The starting design is a 119-residue nanobody that sits with all three CDR loops against the protein component of ribonuclease P from Alcaligenaceae. All structures and binding effects described here are predictions, not measurements.

Target sequence: MSGAKFPKSARLLRPNEFTQALRGKRIGRGAFFMLNRYIHYSAPDSSARLGLVIAKRHAPKAASRNAIKRVIRESFRVRRHELAPGDYVVRLHCKIPACSLTELKKITRQELDSLFDSAK

Starting binder sequence: QLQLVETGGGLVKPGGSLRLSCVVSGFIDDFALDAWVRQAPGKELEWVSSIIDDADLIYYEDSVKGRFTISTDNAKNTLYLQMSSLKPEDTAVYYCARIELGDDFKKYWGQGTQVTVSS

Numbering is sequential along each chain, not by an antibody scheme. In CDR1, Phe31 lies against target Leu22, Val53 and Arg91, while Leu33 joins CDR2 residues Ser50, Ile52 and Tyr59 around target Pro15. CDR2 also covers target Phe18, pairs its Asp54 backbone with that of target Ile54, and forms a salt bridge from Asp56 to target Lys69. In CDR3, Leu101 and Phe105 rest on the target helix bearing Thr19 and Leu22. Each round is compared with the parent, the best design so far.

If D53Q+L101W is introduced in round 1, predicted binding weakens sharply. In the parent, binder Asp53 only grazes target Lys56, while Leu101 covers target Thr19 and Leu22. The variant removes a charge and adds a bulky ring, but it has no reliable pose, so neither change can be singled out.

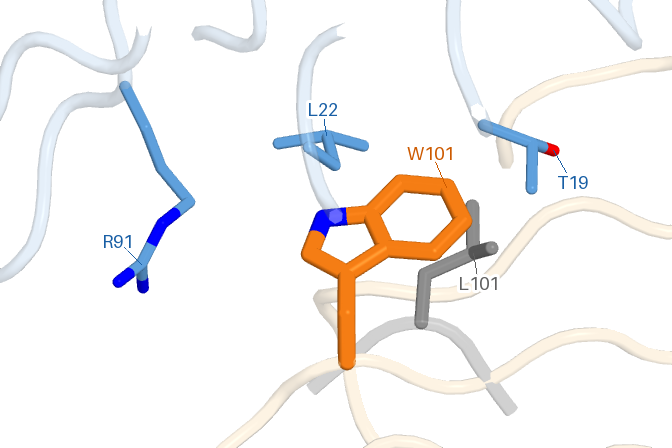
L101W is shown beside target Thr19, Leu22 and Arg91, with the old side chain gray, the new one orange and target residues blue. Each close-up shows one of several predicted models, with close polar atoms joined by dashes; a bond that most other predictions lack is treated as absent in the text.

The predicted consequence of L33V+F105D in round 2 is weakened binding. Valine shortens the side chain that meets target Pro15, and aspartate replaces a ring spanning target Thr19, Leu22 and Arg23. Lost nonpolar contact is a plausible cause, though the variant cannot be placed with confidence.

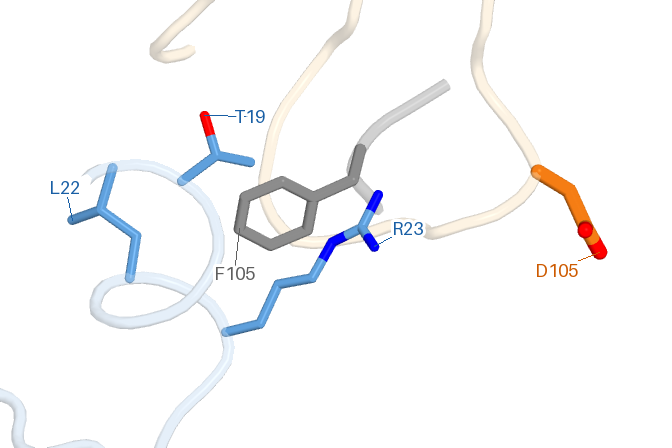
F105D is laid onto the parent's pose beside target Thr19, Leu22 and Arg23.

Round 3 evaluates F31Q+L101W+K107D, which helps predicted binding and becomes the parent. Binder Gln31 trades the old ring's packing for a hydrogen bond to target Arg91 and contact with Arg57, and Trp101 lies against target Leu22 and Arg91. Where Lys107 had no steady partner, Asp107 forms a salt bridge with target Arg23, a charge reversal that seems suited to this basic surface.

The pose also shifts. Binder Asp53 and Asp54 gain backbone hydrogen bonds to target Lys56, Trp47 reaches target Pro15, and Asp56 leaves target Lys69. No single change can claim the gain.

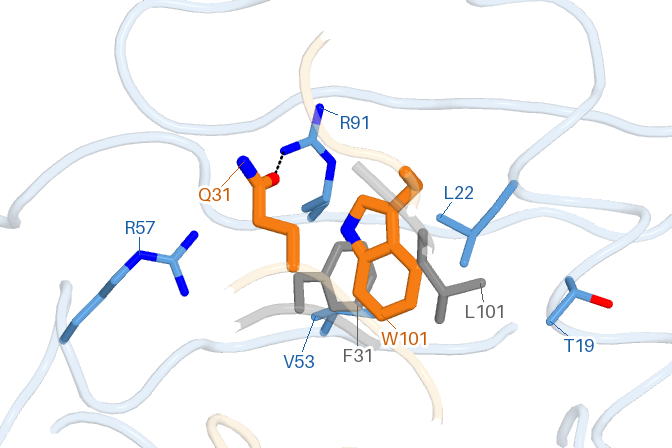
F31Q+L101W is shown with target Thr19, Leu22, Val53, Arg57 and Arg91.

Following I99A+W101F in round 4, the modelled complex is more stable, and both changes carry forward. Binder Ala99 nearly gives up isoleucine's contact with target Thr19, which binder Phe105 now picks up. Phe101 keeps target Leu22 and Arg91 and adds Val53, suggesting that the smaller ring fits better between helix and strands.

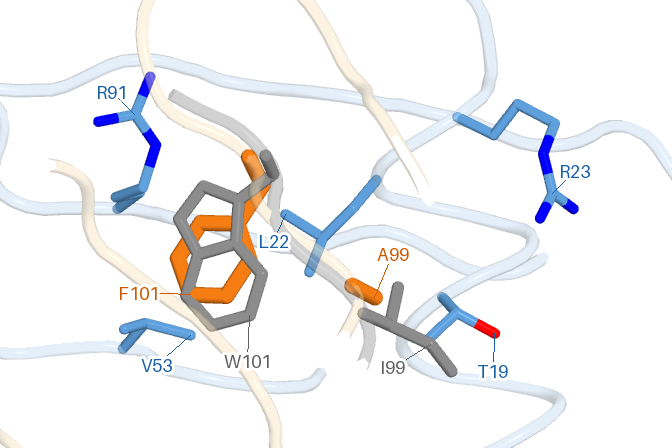
I99A+W101F is shown with target Thr19, Leu22, Arg23, Val53 and Arg91.

The outcome of D29F+A99L+F101W in round 5 is a large predicted loss of binding. Binder Asp29 brushed target Arg57, whereas Phe29 finds no lasting partner. Leu99 reaches target Thr19, but Trp101 holds only target Leu22, and binder Asp53 loses its backbone bond to target Lys56. These losses may outweigh new backbone bonds from CDR3 to target Arg23.

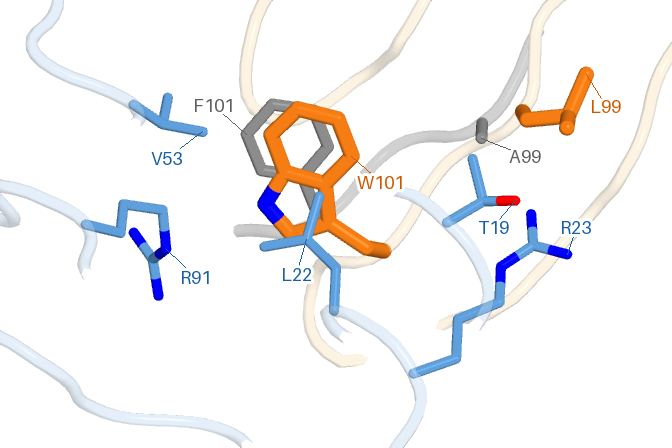
A99L+F101W is shown with target Thr19, Leu22, Arg23, Val53 and Arg91.

If Q31F+D53Q is introduced in round 6, binding is expected to weaken greatly. Binder Phe31 recovers its original packing at the cost of the hydrogen bond to target Arg91, and Gln53 lacks the backbone bond to target Lys56. Binder Phe101 also loses target Val53, so the two rings may be competing for one patch.

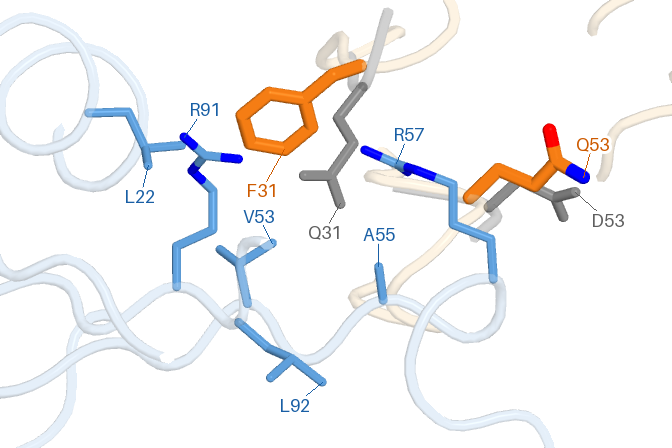
Q31F+D53Q is shown with target Leu22, Val53, Ala55, Arg57 and Arg91.

The computed consequence of Q31F+I52F+D53Q in round 7 is weakened binding. The same hydrogen bonds disappear at binder positions 31 and 53, but Phe52 spreads over target Phe18, Leu22 and Val53, where isoleucine met only Val53. Since I52F alone separates this from round 6, its broader packing may explain the smaller setback.

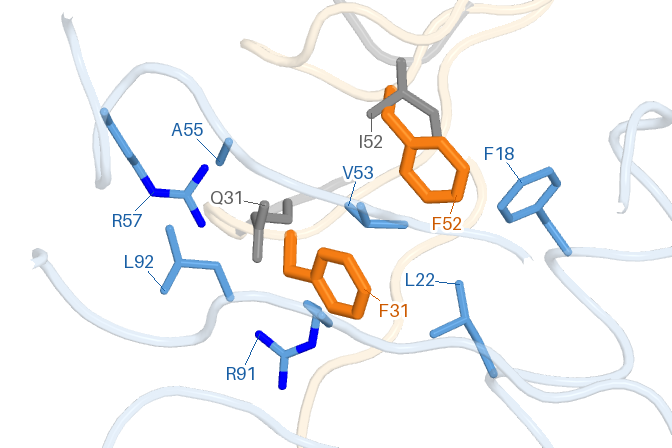
Q31F+I52F is shown with target Phe18, Leu22, Val53, Arg57 and Arg91.

Round 8 evaluates L57V+F101W+K106W, which badly hurts predicted binding. In the parent, Leu57 touches target Phe18, Phe101 occupies the target's Leu22, Val53 and Arg91 patch, and Lys106 has no steady contact. Two tryptophans may be hard for CDR3 to accommodate, but no dependable pose emerges to support that idea.

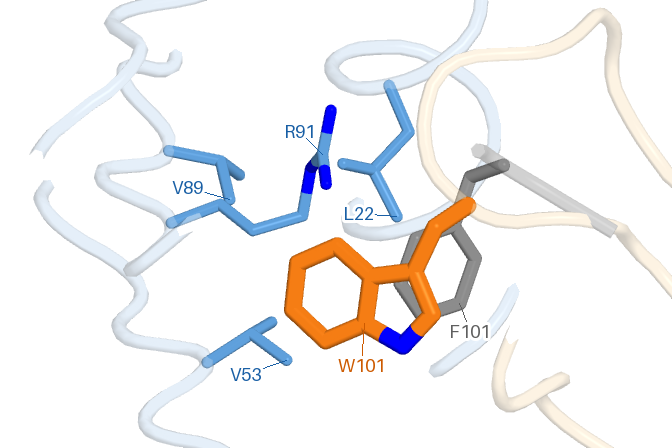
F101W is laid onto the parent's pose beside target Leu22, Val53, Val89 and Arg91.

Following A99L+K106W in round 9, the modelled complex is much less stable. Binder position 99 still only skims target Thr19, and position 106 remains without a steady partner. The visible damage is in CDR2, where Asp53 and Asp54 lose hydrogen bonds to the target loop at Lys56 and Arg57. Contacts at the changed positions do not explain this.

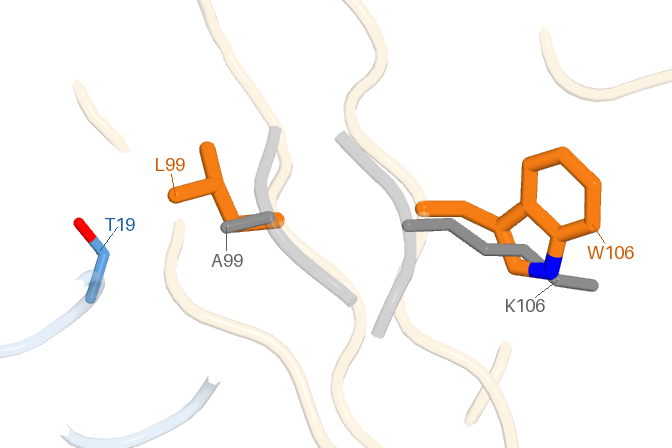
A99L+K106W is shown with target Thr19.

The outcome of Q31F+A99I+F101Y in round 10 is a steep loss of predicted binding. Binder Phe31 again replaces the hydrogen bond to target Arg91 with packing, and Ile99 makes only glancing contact. Tyr101 hydrogen-bonds to target Thr19 but leaves Val53 and Arg91, consistent with competition between the rings. Binder Asp53 gains a salt bridge to target Arg57 while losing its backbone bond to Lys56.

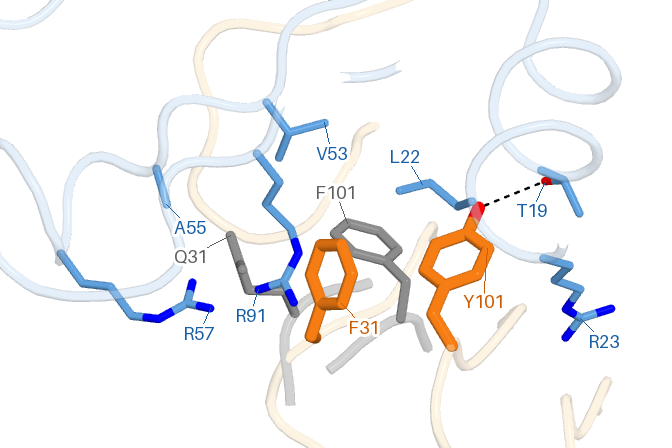
Q31F+F101Y is shown with target Thr19, Leu22, Val53, Arg57 and Arg91.

If L57V+A99L is introduced in round 11, predicted binding improves, and this variant becomes the parent. Binder Val57 keeps leucine's contact with target Phe18, and Ile52 moves there from target Val53. Leu99 settles against target Thr19, which alanine scarcely reached, while binder Glu100 and Lys106 gain backbone bonds to target Arg23. Binder Asp56 gives up a salt bridge to target Arg65. Both changes appeared earlier in losing combinations, so their value seems to depend on what accompanies them.

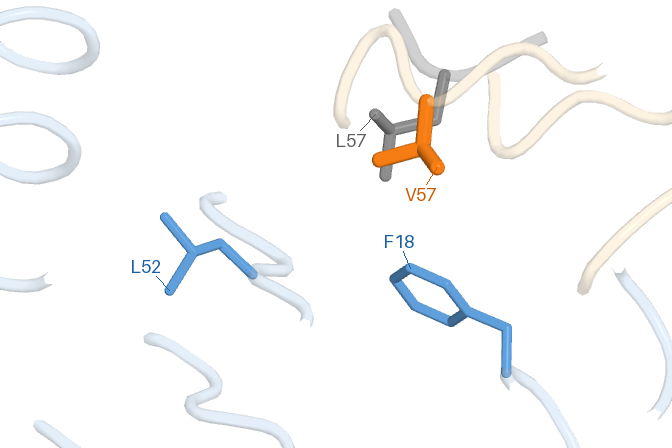
L57V is shown with target Phe18 and Leu52.

The predicted consequence of L33E+Y59K+D107I in round 12 is greatly weakened binding. Charges replace binder Leu33 and Tyr59, both of which lay against target Pro15, and isoleucine cannot keep the salt bridge to target Arg23. Each looks chemically unfavorable, but without a trustworthy pose that remains an inference.

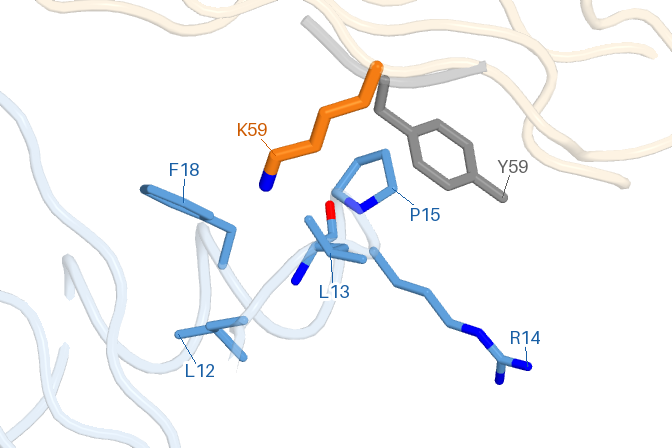
Y59K is laid onto the parent's pose beside target Leu13, Arg14, Pro15 and Phe18.

Round 13 evaluates A55F+F101W, which severely hurts computed binding. Binder Ala55 touched target Val53, whereas Phe55 has no steady contact, and Trp101 merely retains target Leu22. Binder Asp53 and Asp54 both lose backbone bonds to target Lys56, suggesting that the added bulk unsettles CDR2.

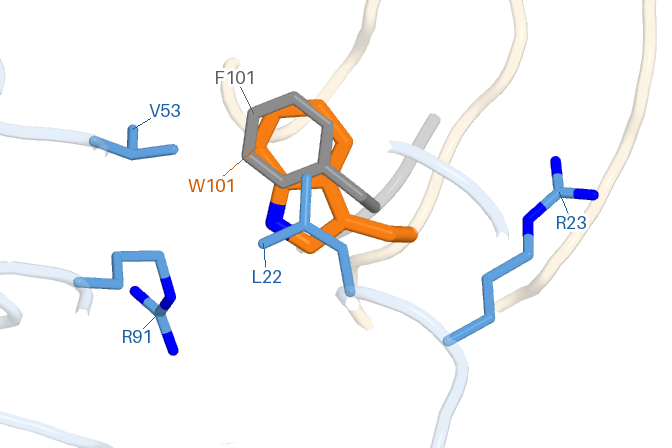
F101W is shown with target Leu22, Arg23, Val53 and Arg91.

Following S50L+F105Q in round 14, the modelled complex is far less stable. Both positions keep their partners, Leu50 on target Pro15 and Gln105 on target Arg23. However, binder Leu33 loses target Pro15, Trp47 loses target Asn16, and Asp53 loses its bond to target Lys56, despite gains elsewhere in CDR2. Leucine may crowd its neighbors, though removing the ring could also matter.

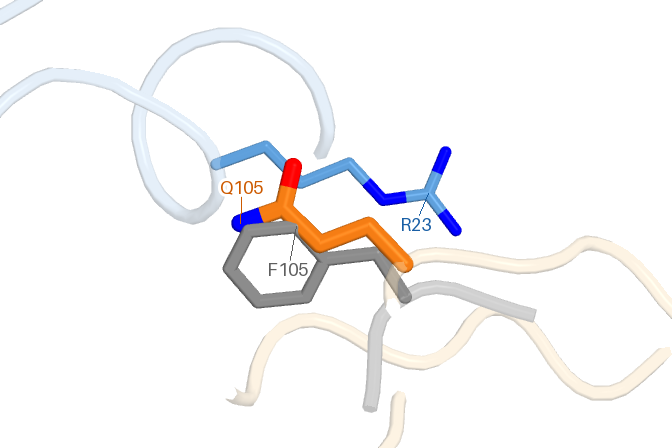
F105Q is shown with target Arg23.

The outcome of L33G+D54N in round 15 is a large expected loss of binding. Glycine removes the side chain that met target Pro15. Binder Asp54 hydrogen-bonded to the backbone of target Lys56 and Arg57 and formed a salt bridge with Arg57, which neutral asparagine cannot do. No reliable pose shows which loss matters more.

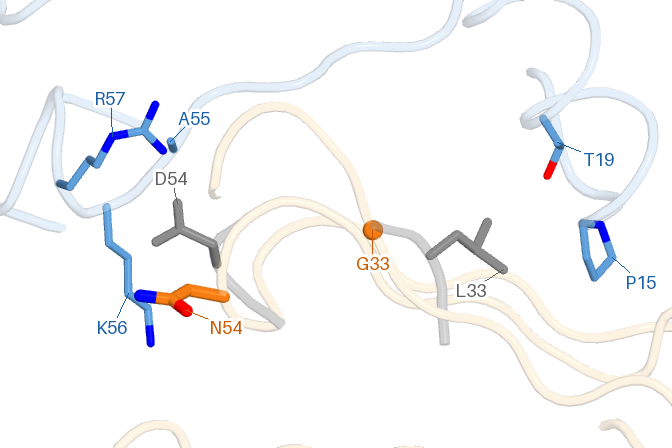
L33G+D54N is shown with target Pro15, Thr19, Ala55, Lys56 and Arg57.

If I52V+F105D is introduced in round 16, predicted binding weakens. Binder Val52 touches target Val53 instead of Phe18. Asp105 stays against target Arg23 but forms no salt bridge, so the ring is given up with little apparent return. Binder Gln31 and Asp56 regain polar contacts with target Arg91 and Arg65, yet Asp53 again loses its backbone bond.

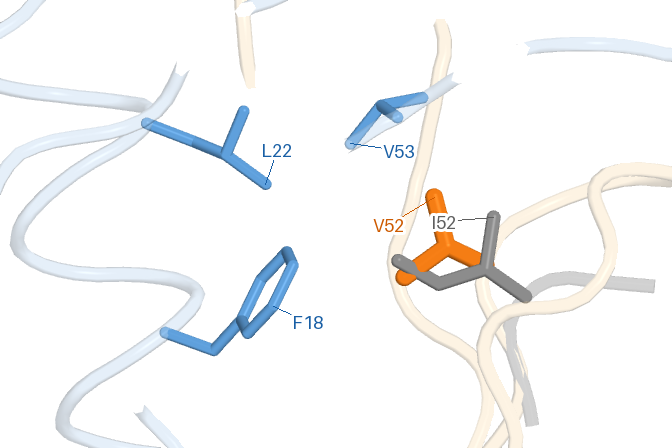
I52V is shown with target Phe18, Leu22 and Val53.

The computed consequence of Q31E+I52W+F101D in round 17 is much weaker binding. The parent's Gln31 only brushes target Arg57 and Arg91, while Ile52 and Phe101 cover target Phe18 and Leu22. Putting a carboxylate beside nonpolar Leu22 is a likely cost, but the variant's placement is too uncertain to say.

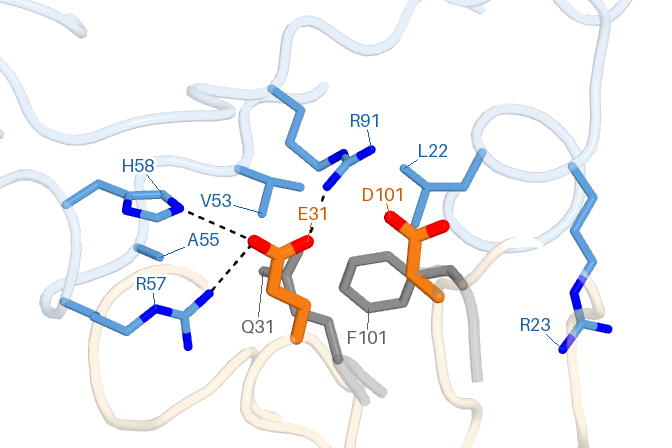
Q31E+F101D is shown with target Leu22, Arg23, Val53, Arg57 and Arg91.

Round 18 evaluates L33Y+D54K, which greatly hurts predicted binding. The pose shifts, and binder Tyr33 touches target Phe18 as well as Pro15. Lys54 loses aspartate's hydrogen bonds and salt bridge and hardly reaches target Lys56. Repulsion from that basic loop is a reasonable explanation, although the larger residue at 33 may contribute.

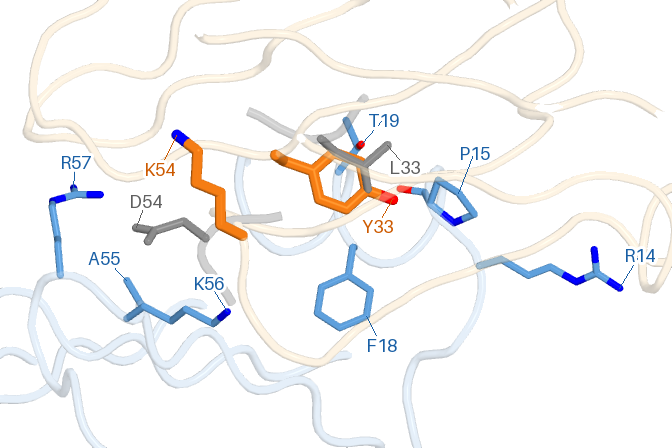
L33Y+D54K is shown with target Pro15, Phe18, Ala55, Lys56 and Arg57.

The best design overall comes from round 11. It differs from the start by F31Q+L57V+I99L+L101F+K107D, has a confidently modelled interface, and is predicted to bind far better.

Final binder sequence: QLQLVETGGGLVKPGGSLRLSCVVSGFIDDQALDAWVRQAPGKELEWVSSIIDDADVIYYEDSVKGRFTISTDNAKNTLYLQMSSLKPEDTAVYYCARLEFGDDFKDYWGQGTQVTVSS

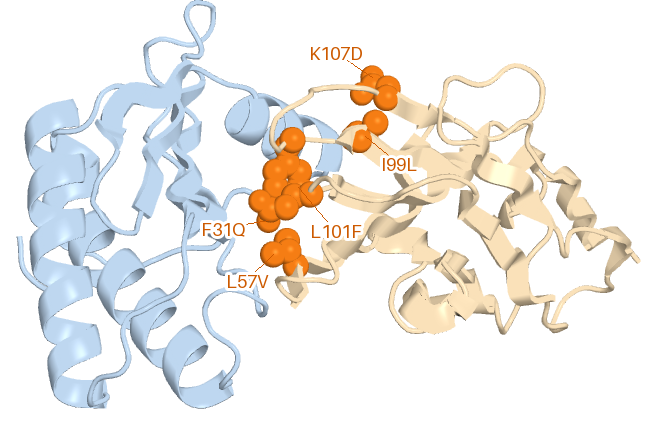
The whole final complex is shown with the target pale blue, the binder pale orange and the side chains that differ from the start as orange spheres.

Against this target, the predictions favor nonpolar cover for the helix and acidic residues facing the basic side chains around it. Binder Asp53, Asp54 and Asp56 hold the target loop at Lys56 and Arg57. The Asp53 backbone bond deserves particular attention, since it is missing from every losing variant that can be placed. Binder Asp107 pairs with target Arg23, supported by Phe105 and the backbone at 100 and 106.

Along the helix, the favored arrangement has binder Leu33, Trp47, a small Ser50 and Tyr59 around target Pro15, with Ile52 and Val57 on target Phe18, Leu99 on target Thr19 and Phe101 on target Leu22. With a ring at 101, designs fare better with glutamine than phenylalanine at 31.

The predictions argue against removing the acids at binder positions 53, 54 and 107, placing charges at 33, 59, 101 or 105, adding bulk at 50, 55 or 106, and exchanging Phe101 for tryptophan. Because every round combines changes, these preferences are firmer for the combinations than for any one residue.